Fitting a nanobody to the LexA repressor

How does a binder cover a patch where oily side chains lie beside charged loops and exposed backbone? It has to bury the hydrocarbon while replacing the hydrogen bonds that polar groups give up when water leaves. This site on LexA from a Marinimicrobia bacterium poses that problem, with leucine, isoleucine and phenylalanine on its strands and lysine, aspartate and glutamate in the adjoining loops.

The target sequence: MKSYLSPKKQRFVDFIQTFTDSHGCPPTFAEIMDGLHIKSPGTVNWYVNELEQAGVLERSKGYSGKRALILNPVIISDDITIPFFESSVAAGLPTLADDHVAMRLNLNQHLVKNPTTTFSVRVKGDSMMGATIYDGDLLIVDRSLVPKDSDIAICIVDGEFTVKRLQLQDGTILLLPENPDYPPIAVDESNDFQIWGIVTHVIHQSR

The starting nanobody: QVQLQESGGGLVQPGGSLRLSCAASGTDSRLGFMGWYRQAPGKERELVASITGDGSTSYAESVEGRFTISRDNVKNTLYLQMNSLKPEDTAMYYCRDFSKSSWGQGTQVTVSS

A model of the two together, with the target as the first chain:
Amino acid sequence: MKSYLSPKKQRFVDFIQTFTDSHGCPPTFAEIMDGLHIKSPGTVNWYVNELEQAGVLERSKGYSGKRALILNPVIISDDITIPFFESSVAAGLPTLADDHVAMRLNLNQHLVKNPTTTFSVRVKGDSMMGATIYDGDLLIVDRSLVPKDSDIAICIVDGEFTVKRLQLQDGTILLLPENPDYPPIAVDESNDFQIWGIVTHVIHQSR
Amino acid sequence: QVQLQESGGGLVQPGGSLRLSCAASGTDSRLGFMGWYRQAPGKERELVASITGDGSTSYAESVEGRFTISRDNVKNTLYLQMNSLKPEDTAMYYCRDFSKSSWGQGTQVTVSS
Repeated sequence: MKSYLSPKKQRFVDFIQTFTDSHGCPPTFAEIMDGLHIKSPGTVNWYVNELEQAGVLERSKGYSGKRALILNPVIISDDITIPFFESSVAAGLPTLADDHVAMRLNLNQHLVKNPTTTFSVRVKGDSMMGATIYDGDLLIVDRSLVPKDSDIAICIVDGEFTVKRLQLQDGTILLLPENPDYPPIAVDESNDFQIWGIVTHVIHQSR
Repeated sequence: QVQLQESGGGLVQPGGSLRLSCAASGTDSRLGFMGWYRQAPGKERELVASITGDGSTSYAESVEGRFTISRDNVKNTLYLQMNSLKPEDTAMYYCRDFSKSSWGQGTQVTVSS
């Protein structure tokens, strides 16, 4: 709850959030000291420890070097919600004037189950058209999921990223395009192969 | 980082059984999509069994019905139960985590009379 952070702790959180949004990475301790006019790294460390204990931020183990602070998105998010109607389109929409909203939907919470391991990736190419994944689509990819047969995955094959359907049957690992113009990729021990993450959602912009 | 360590190999007579283990350790020791490979002298490594996170398994034709792959997600350990062993099963056996692009060091299985 935002109302339980002291004003100074909230300034700390706001700075880290603003810096991360504008730079694509969290600030270093030196950048925090400069931005908040704090003279001592010990003071920065004290606030980081306090906020970590409160669950507002954590230190990432995946970063090399000085940019380890990650704000907890659930605590700091002012997410937009939109009304959700359970009626099907074929039955017609309820009148909005009657306030017949079944619930309000937060798309971030709906689409992202594991925020610290979920990433978005832009599709390039058409090898997955048969799965209704088109060039320019946005994929939501969760790296914490253990792959299953028939998952759509981001894979790395000999250093190249690709999107394919997994076929994990009959003692083989095949990466299947969803387009007959492309051949399957059979993975063997000679490949540098990794299943990087599992596609959970596709966002196709119709306009 | 994950480290994978195989164990349980050894010398066994034809028709015998062995159980291989692959223990995962390190900073991210959760088992991903896992497989067992083997490499016989002078041959390429081949995938013999794989297991998904939900426990679905797949086997090479040469071992189906004789080998059983399983996983313990609490202990982060992968197993291969090998029954009715044949001289053709003689190989170095490796585990692989496809989600982390990691290989074990291998454990030798030798089937001879």

Every structure and outcome here is a computed view of the interface, not a laboratory result. Each candidate is made from the best design so far, called the parent, and its substitutions carry forward only if it improves on that parent. Substitutions are always in the nanobody, whose binding loops are CDR1, CDR2 and CDR3.

The first candidate has threonine in place of Asp54 and aspartate in place of Ser58, both in CDR2. Asp54 rests against the target's Lys148, while Ser58 touches its Gln169 and hydrogen-bonds to the backbone of its Asp170 and Gly171. The pair makes predicted binding much weaker. No reliable pose emerges. A new carboxylate may be repelled by the target's Asp170, though either substitution could be responsible.

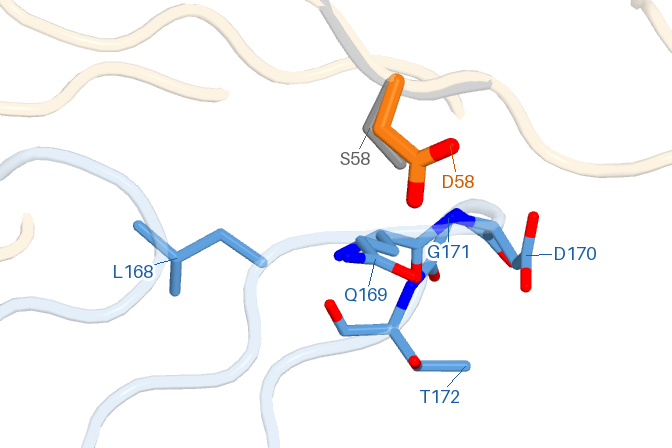
Aspartate in place of Ser58, laid onto the parent's pose near target Asp170 and Gly171, with the old side chain gray, the new one orange and the target's residues blue. These views use one predicted model apiece and draw its polar contacts as dashes; a bond that most other predictions lack is treated as absent in the text.

Next come isoleucine in place of Gly32 in CDR1 and aspartate in place of Gly53 in CDR2. Both glycines graze the target's Val146, and Gly53 also brushes its Pro147. Judged against the parent, the predicted effect on binding is a large reduction. The nanobody cannot be placed with confidence, perhaps because one or both positions lack room for a side chain.

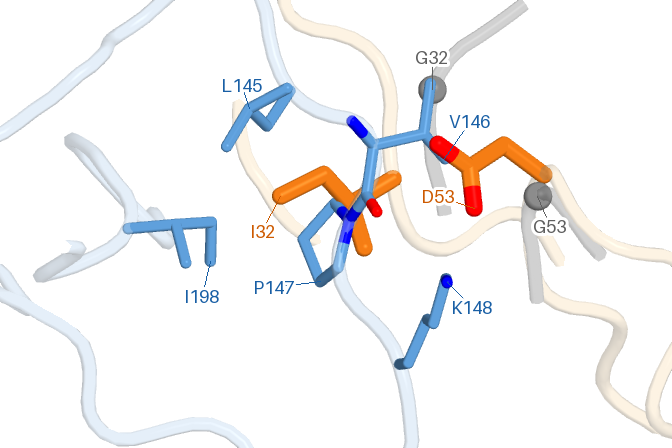
Isoleucine in place of Gly32 and aspartate in place of Gly53, laid onto the parent's pose near target Val146 and Pro147.

In CDR3, a candidate takes proline in place of Arg96 and tyrosine in place of Phe98. Arg96 hydrogen-bonds to the backbone of the target's Phe193, while Phe98 lies against target Ile173 and Phe193 and pairs its backbone with that of Ile195. The combination is computed to be strongly unfavorable for binding. Its pose is uncertain. Proline cannot donate arginine's hydrogen bond, and tyrosine may push a hydroxyl into oily surroundings.

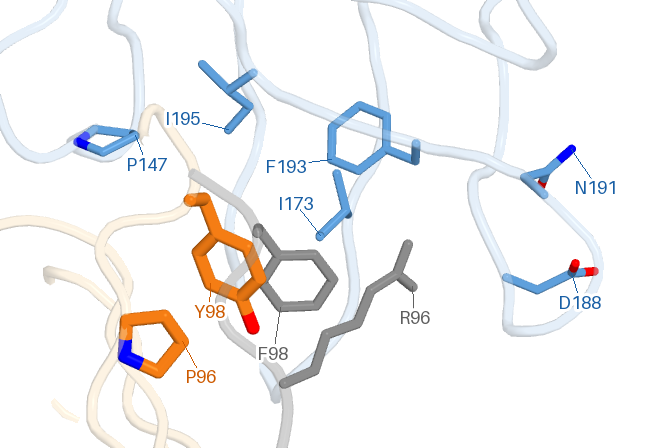
Proline in place of Arg96 and tyrosine in place of Phe98, near target Ile173, Phe193 and Ile195.

Another candidate has serine in place of Thr52 in CDR2 and glutamine in place of Ser99 in CDR3. Thr52 leans on the target's Lys148, and the backbone of Ser99 hydrogen-bonds to its Gln194. The modelled effect on binding is positive, and this becomes the parent. Both contacts survive, and Gln99 also meets target Pro147 and hydrogen-bonds to the backbone of Arg143 and Leu145. Phe98 gains packing against target Ile195, while Ser58 slips off target Gln169. Glutamine's longer reach is a plausible cause, but the serine may contribute.

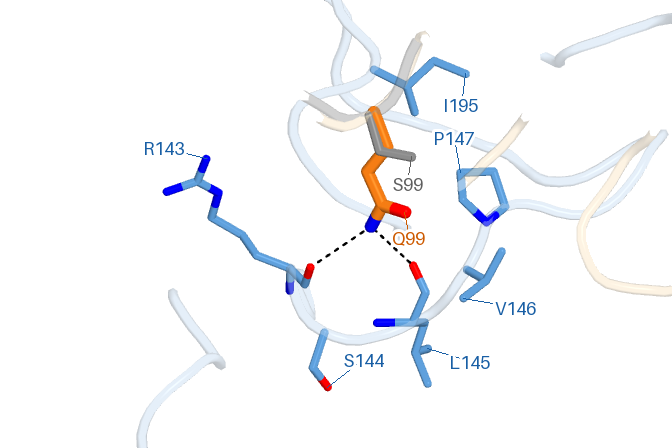
Glutamine in place of Ser99, near target Arg143, Leu145 and Pro147.

Leucine in place of Ser101 alters a CDR3 residue that sits against the target's Gln194. It makes predicted binding weaker. Leucine touches the same glutamine and nothing new, so the contacts do not explain the loss.

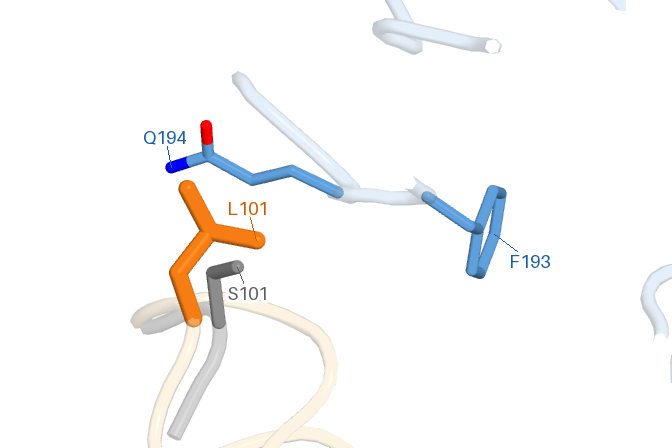
Leucine in place of Ser101, near target Phe193 and Gln194.

Now consider arginine in place of Ser56 in CDR2, with tryptophan in place of Phe98. Ser56 only skims the target's Asp149 and Leu168, whereas Phe98 covers its Ile173, Phe193 and Ile195. Against the parent, the expected effect on binding is an improvement, and both substitutions are kept. Arg56 settles against target Asp149, and Trp98 retains the old packing and backbone bond. Phe33 gains contact with target Leu166, and Asp54 bonds to the backbone of target Asp149. Charge complementarity and a broader ring could each help.

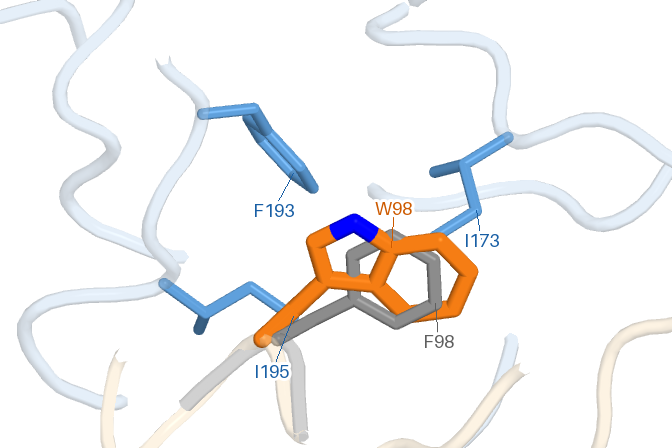
Tryptophan in place of Phe98, near target Ile173, Phe193 and Ile195.

The following candidate puts isoleucine in place of both Ser52 and Trp98. Ser52 now contacts the target's Lys148 and Asp149, and Trp98 covers the hydrophobic strand residues. The pair is predicted to be very unfavorable for binding. No dependable pose results. Isoleucine may be too bulky and oily at position 52, or a poor replacement for a flat ring at 98.

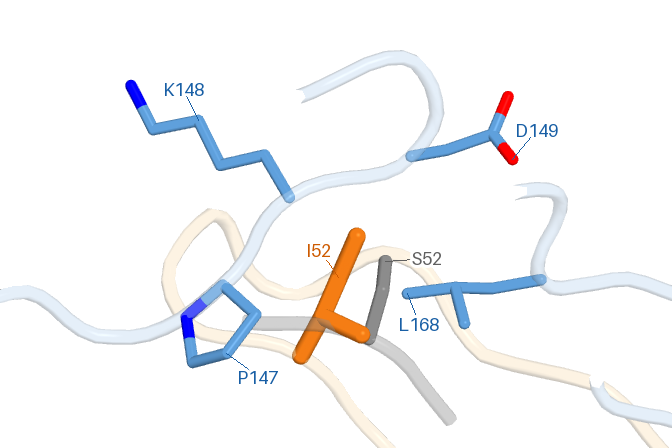
Isoleucine in place of Ser52, near target Lys148 and Asp149.

Glutamate in place of Ser52 is then paired with glutamine in place of Ser58. Ser52 adjoins the target's Lys148 and Asp149, while Ser58 touches its Leu168 and Gln169 and bonds to the backbone of its Asp170 and Gly171. The computed effect on binding is strongly negative. The pose is unresolved. Longer side chains may crowd these positions, and glutamate may be repelled by target Asp149.

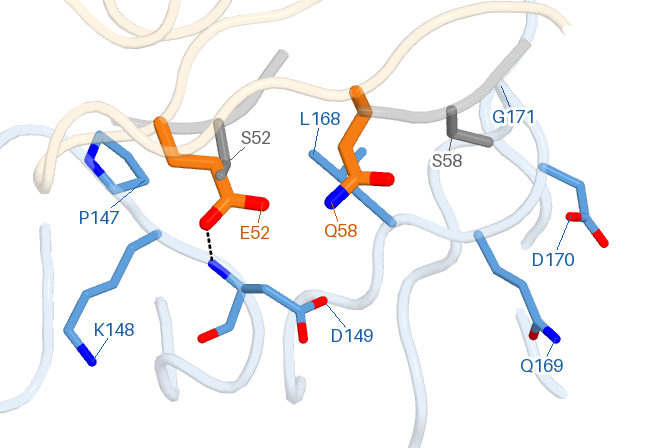
Glutamate in place of Ser52 and glutamine in place of Ser58, near target Lys148, Asp149 and Asp170.

Aspartate in place of Ser50 changes a CDR2 residue in slight contact with the target's Leu168 and Gly171. It makes modelled binding far weaker. There is no trustworthy pose to inspect, but burying a charge beside leucine would probably be costly.

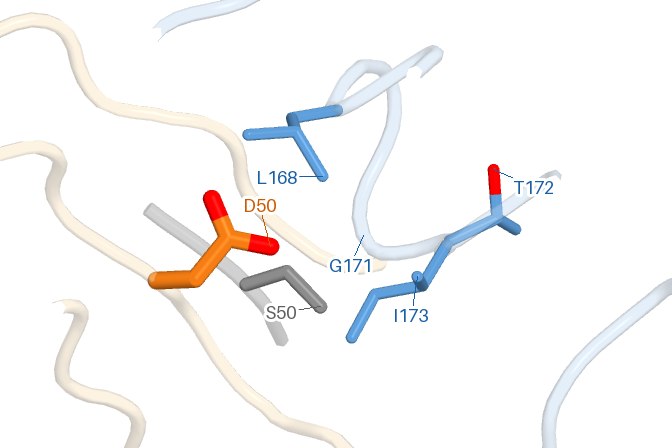
Aspartate in place of Ser50, near target Leu168, Gly171 and Ile173.

The next candidate has alanine in place of Gly32 and histidine in place of Gly53. Gly32 grazes the target's Val146, and Gly53 now shares a backbone hydrogen bond with its Pro147. Relative to the parent, the predicted effect is a steep reduction in binding. The placement is uncertain. Added side chains may keep the two backbones apart or disfavor a loop shape that glycine allows.

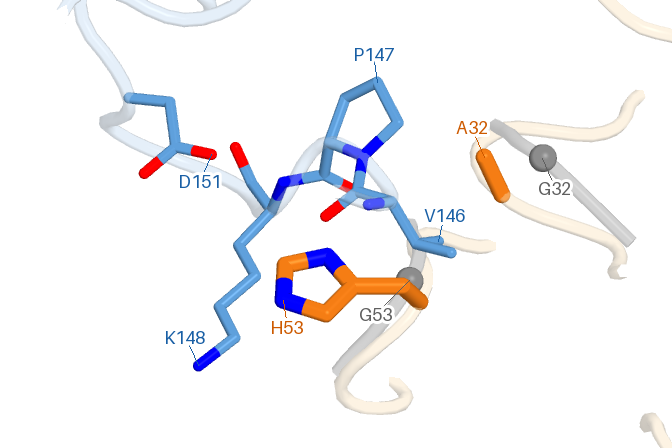
Alanine in place of Gly32 and histidine in place of Gly53, laid onto the parent's pose near target Val146 and Pro147.

Alanine in place of Asp54 is tried alone. The aspartate rests on the target's Lys148 and hydrogen-bonds to the backbone of its Asp149. The substitution is expected to be highly unfavorable for binding. No clear pose remains, which suggests that the carboxylate helps fasten CDR2 to this target loop.

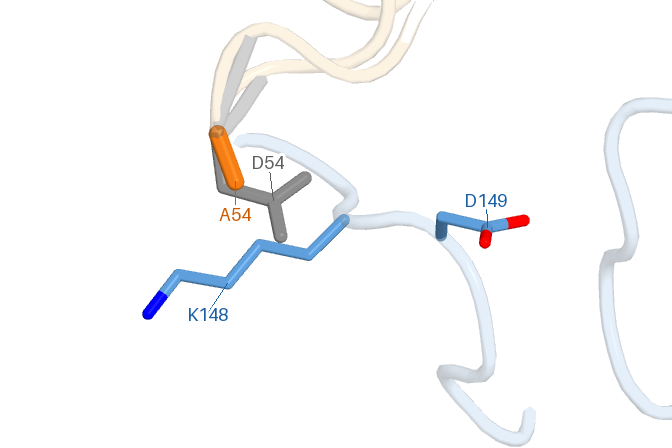
Alanine in place of Asp54, laid onto the parent's pose near target Lys148 and Asp149.

Phenylalanine in place of Gly32 also comes alone, at the position that brushes the target's Val146. Its predicted effect on binding is sharply negative. As with the pairs containing isoleucine or alanine here, no convincing pose appears. Limited space would fit all three results, though only this one isolates the position.

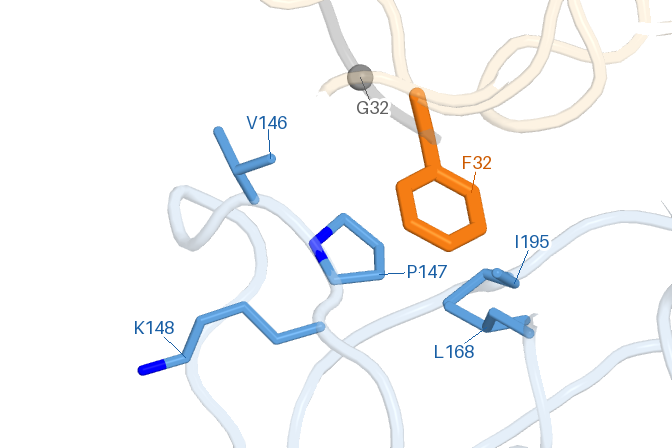
Phenylalanine in place of Gly32, near target Val146, Pro147 and Ile195.

Threonine in place of Ser58 revisits the serine that touches target Leu168 and Gln169 and bonds to the backbone of Asp170 and Gly171. It makes predicted binding stronger and joins the parent. Thr58 keeps the bond to target Gly171 and fits against Leu168, Gly171 and Thr172, giving up the Gln169 and Asp170 contacts. In the framework, Leu47 loses touch with target Gly171, and Glu44 nears the like-charged target Glu189. Keeping a hydroxyl while adding a methyl for packing probably outweighs those costs.

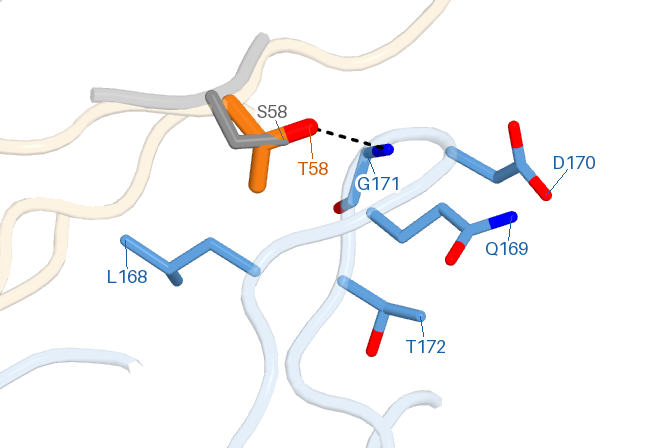
Threonine in place of Ser58, near target Leu168, Gly171 and Thr172.

Alanine in place of Gln99 follows. The glutamine bonds to the backbone of target Arg143 and Leu145, touches Pro147 and uses its own backbone to bond to Gln194. Judged against the parent, the computed effect is a large reduction in binding. Ala99 keeps only the Pro147 contact, so the lost hydrogen bonds are the likely cause.

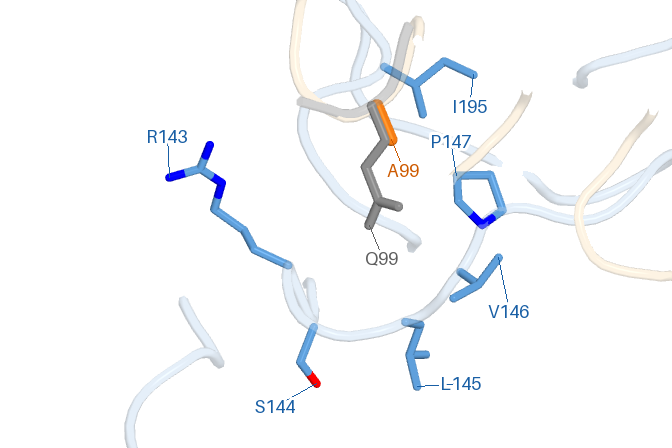
Alanine in place of Gln99, near target Arg143, Leu145 and Pro147.

Valine in place of Phe33 in CDR1 comes with threonine in place of Asp54. Phe33 spans the target's Pro147, Leu166, Leu168, Ile173 and Ile195, and Asp54 engages its Lys148 and Asp149. The pair is modelled as very unfavorable for binding. The pose is in doubt. Valine may leave the hydrophobic patch underfilled, but losing the aspartate could be enough by itself.

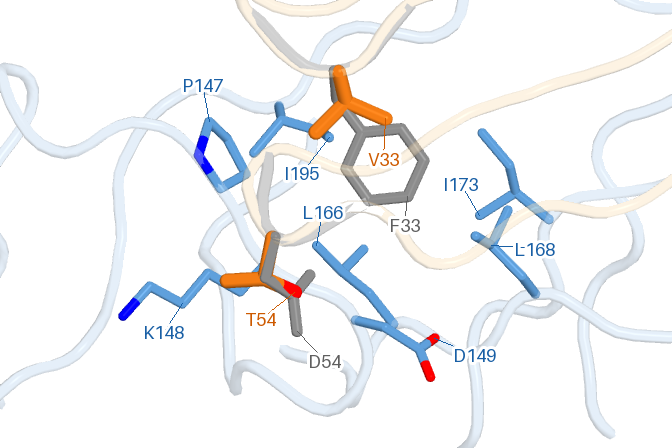
Valine in place of Phe33 and threonine in place of Asp54, laid onto the parent's pose near target Lys148, Leu168 and Ile195.

In CDR2, phenylalanine in place of Ile51 accompanies leucine in place of Gly53. Ile51 lightly touches the target's Leu168, and Gly53 bonds backbone to backbone with its Pro147. The expected effect on binding is strongly negative. No reliable placement is found. Every candidate replacing Gly53 has fared badly, hinting at a tight fit, but each also carries another substitution.

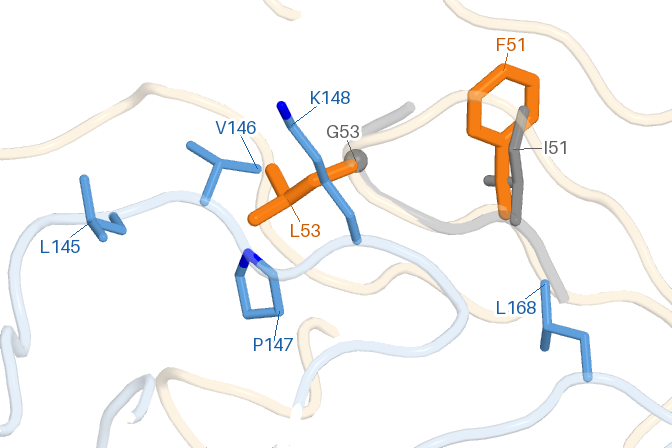
Phenylalanine in place of Ile51 and leucine in place of Gly53, laid onto the parent's pose near target Pro147 and Leu168.

Isoleucine in place of Thr57 changes another CDR2 residue that only skims the target's Leu168. It makes predicted binding much weaker. Ile57 has no steady target contact. Thr58 trades target Thr172 for Gln169, while the framework's Arg45 and Leu47 pick up target Glu189 and Gly171, respectively. These shifts do not explain so large a loss.

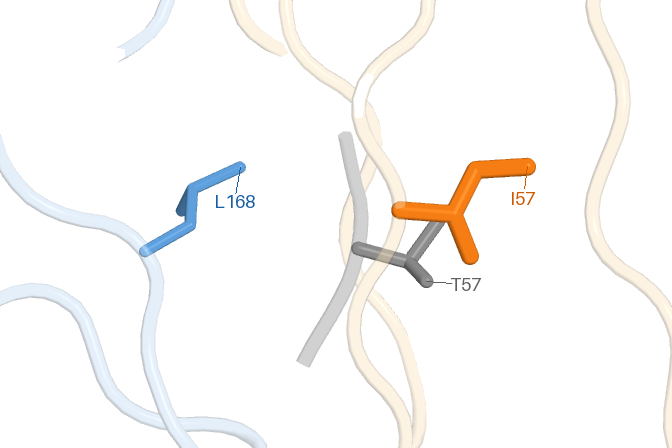
Isoleucine in place of Thr57, near target Leu168.

Threonine in place of Arg30 in CDR1 is combined with asparagine in place of Ser50. Arg30 hydrogen-bonds to the backbone of the target's Ser144, and Ser50 grazes its Leu168 and Ile173. Compared with the parent, the predicted effect is a large reduction in binding. The pose is unresolved. Threonine may be too short for the bond, and asparagine, like aspartate, may be too large and polar for position 50.

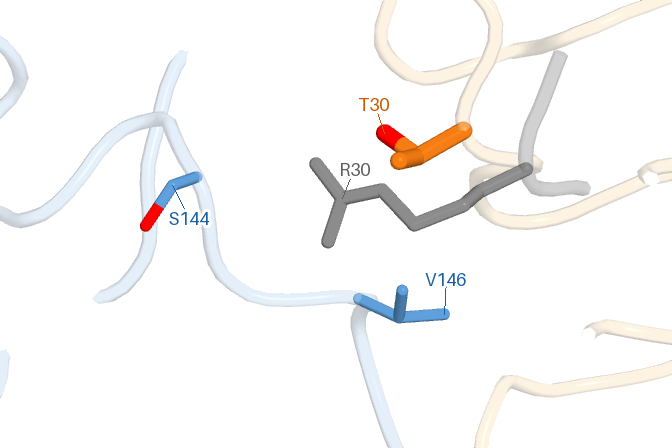
Threonine in place of Arg30, near target Ser144 and Val146.

The best design overall carries Ser52, Arg56, Thr58, Trp98 and Gln99. It is predicted to bind far better than the starting nanobody, and its interface is modelled with confidence.

Its sequence: QVQLQESGGGLVQPGGSLRLSCAASGTDSRLGFMGWYRQAPGKERELVASISGDGRTTYAESVEGRFTISRDNVKNTLYLQMNSLKPEDTAMYYCRDWQKSSWGQGTQVTVSS

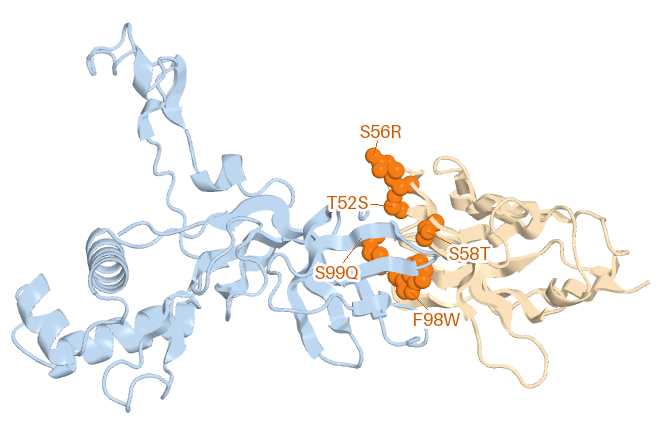
The whole final complex, with the target pale blue, the nanobody pale orange and the side chains that differ from the start as orange spheres.

The predictions favor a binder that lays aromatic rings over this target's hydrophobic strands: Phe33 across the patch around target Leu166 and Leu168, and Trp98 against target Ile173 and Phe193. Around that core, they favor hydrogen bonds to the target's backbone, made by long side chains at Arg30, Arg96 and Gln99 and by short ones at Asp54 and Thr58. Single substitutions give the clearest support for aspartate at 54, threonine at 58 and glutamine at 99. A small serine at 52 and an arginine at 56, which forms a salt bridge with target Asp149 in the final model, suit the charged loop, though neither is tested alone.

The predictions also favor keeping Gly32, Ser50, Thr57 and probably Gly53, however little of the target they touch. They argue against bulk at 32, negative charge at 50, oily replacements at 57 and 101, and trimming away the polar groups at 54 and 99.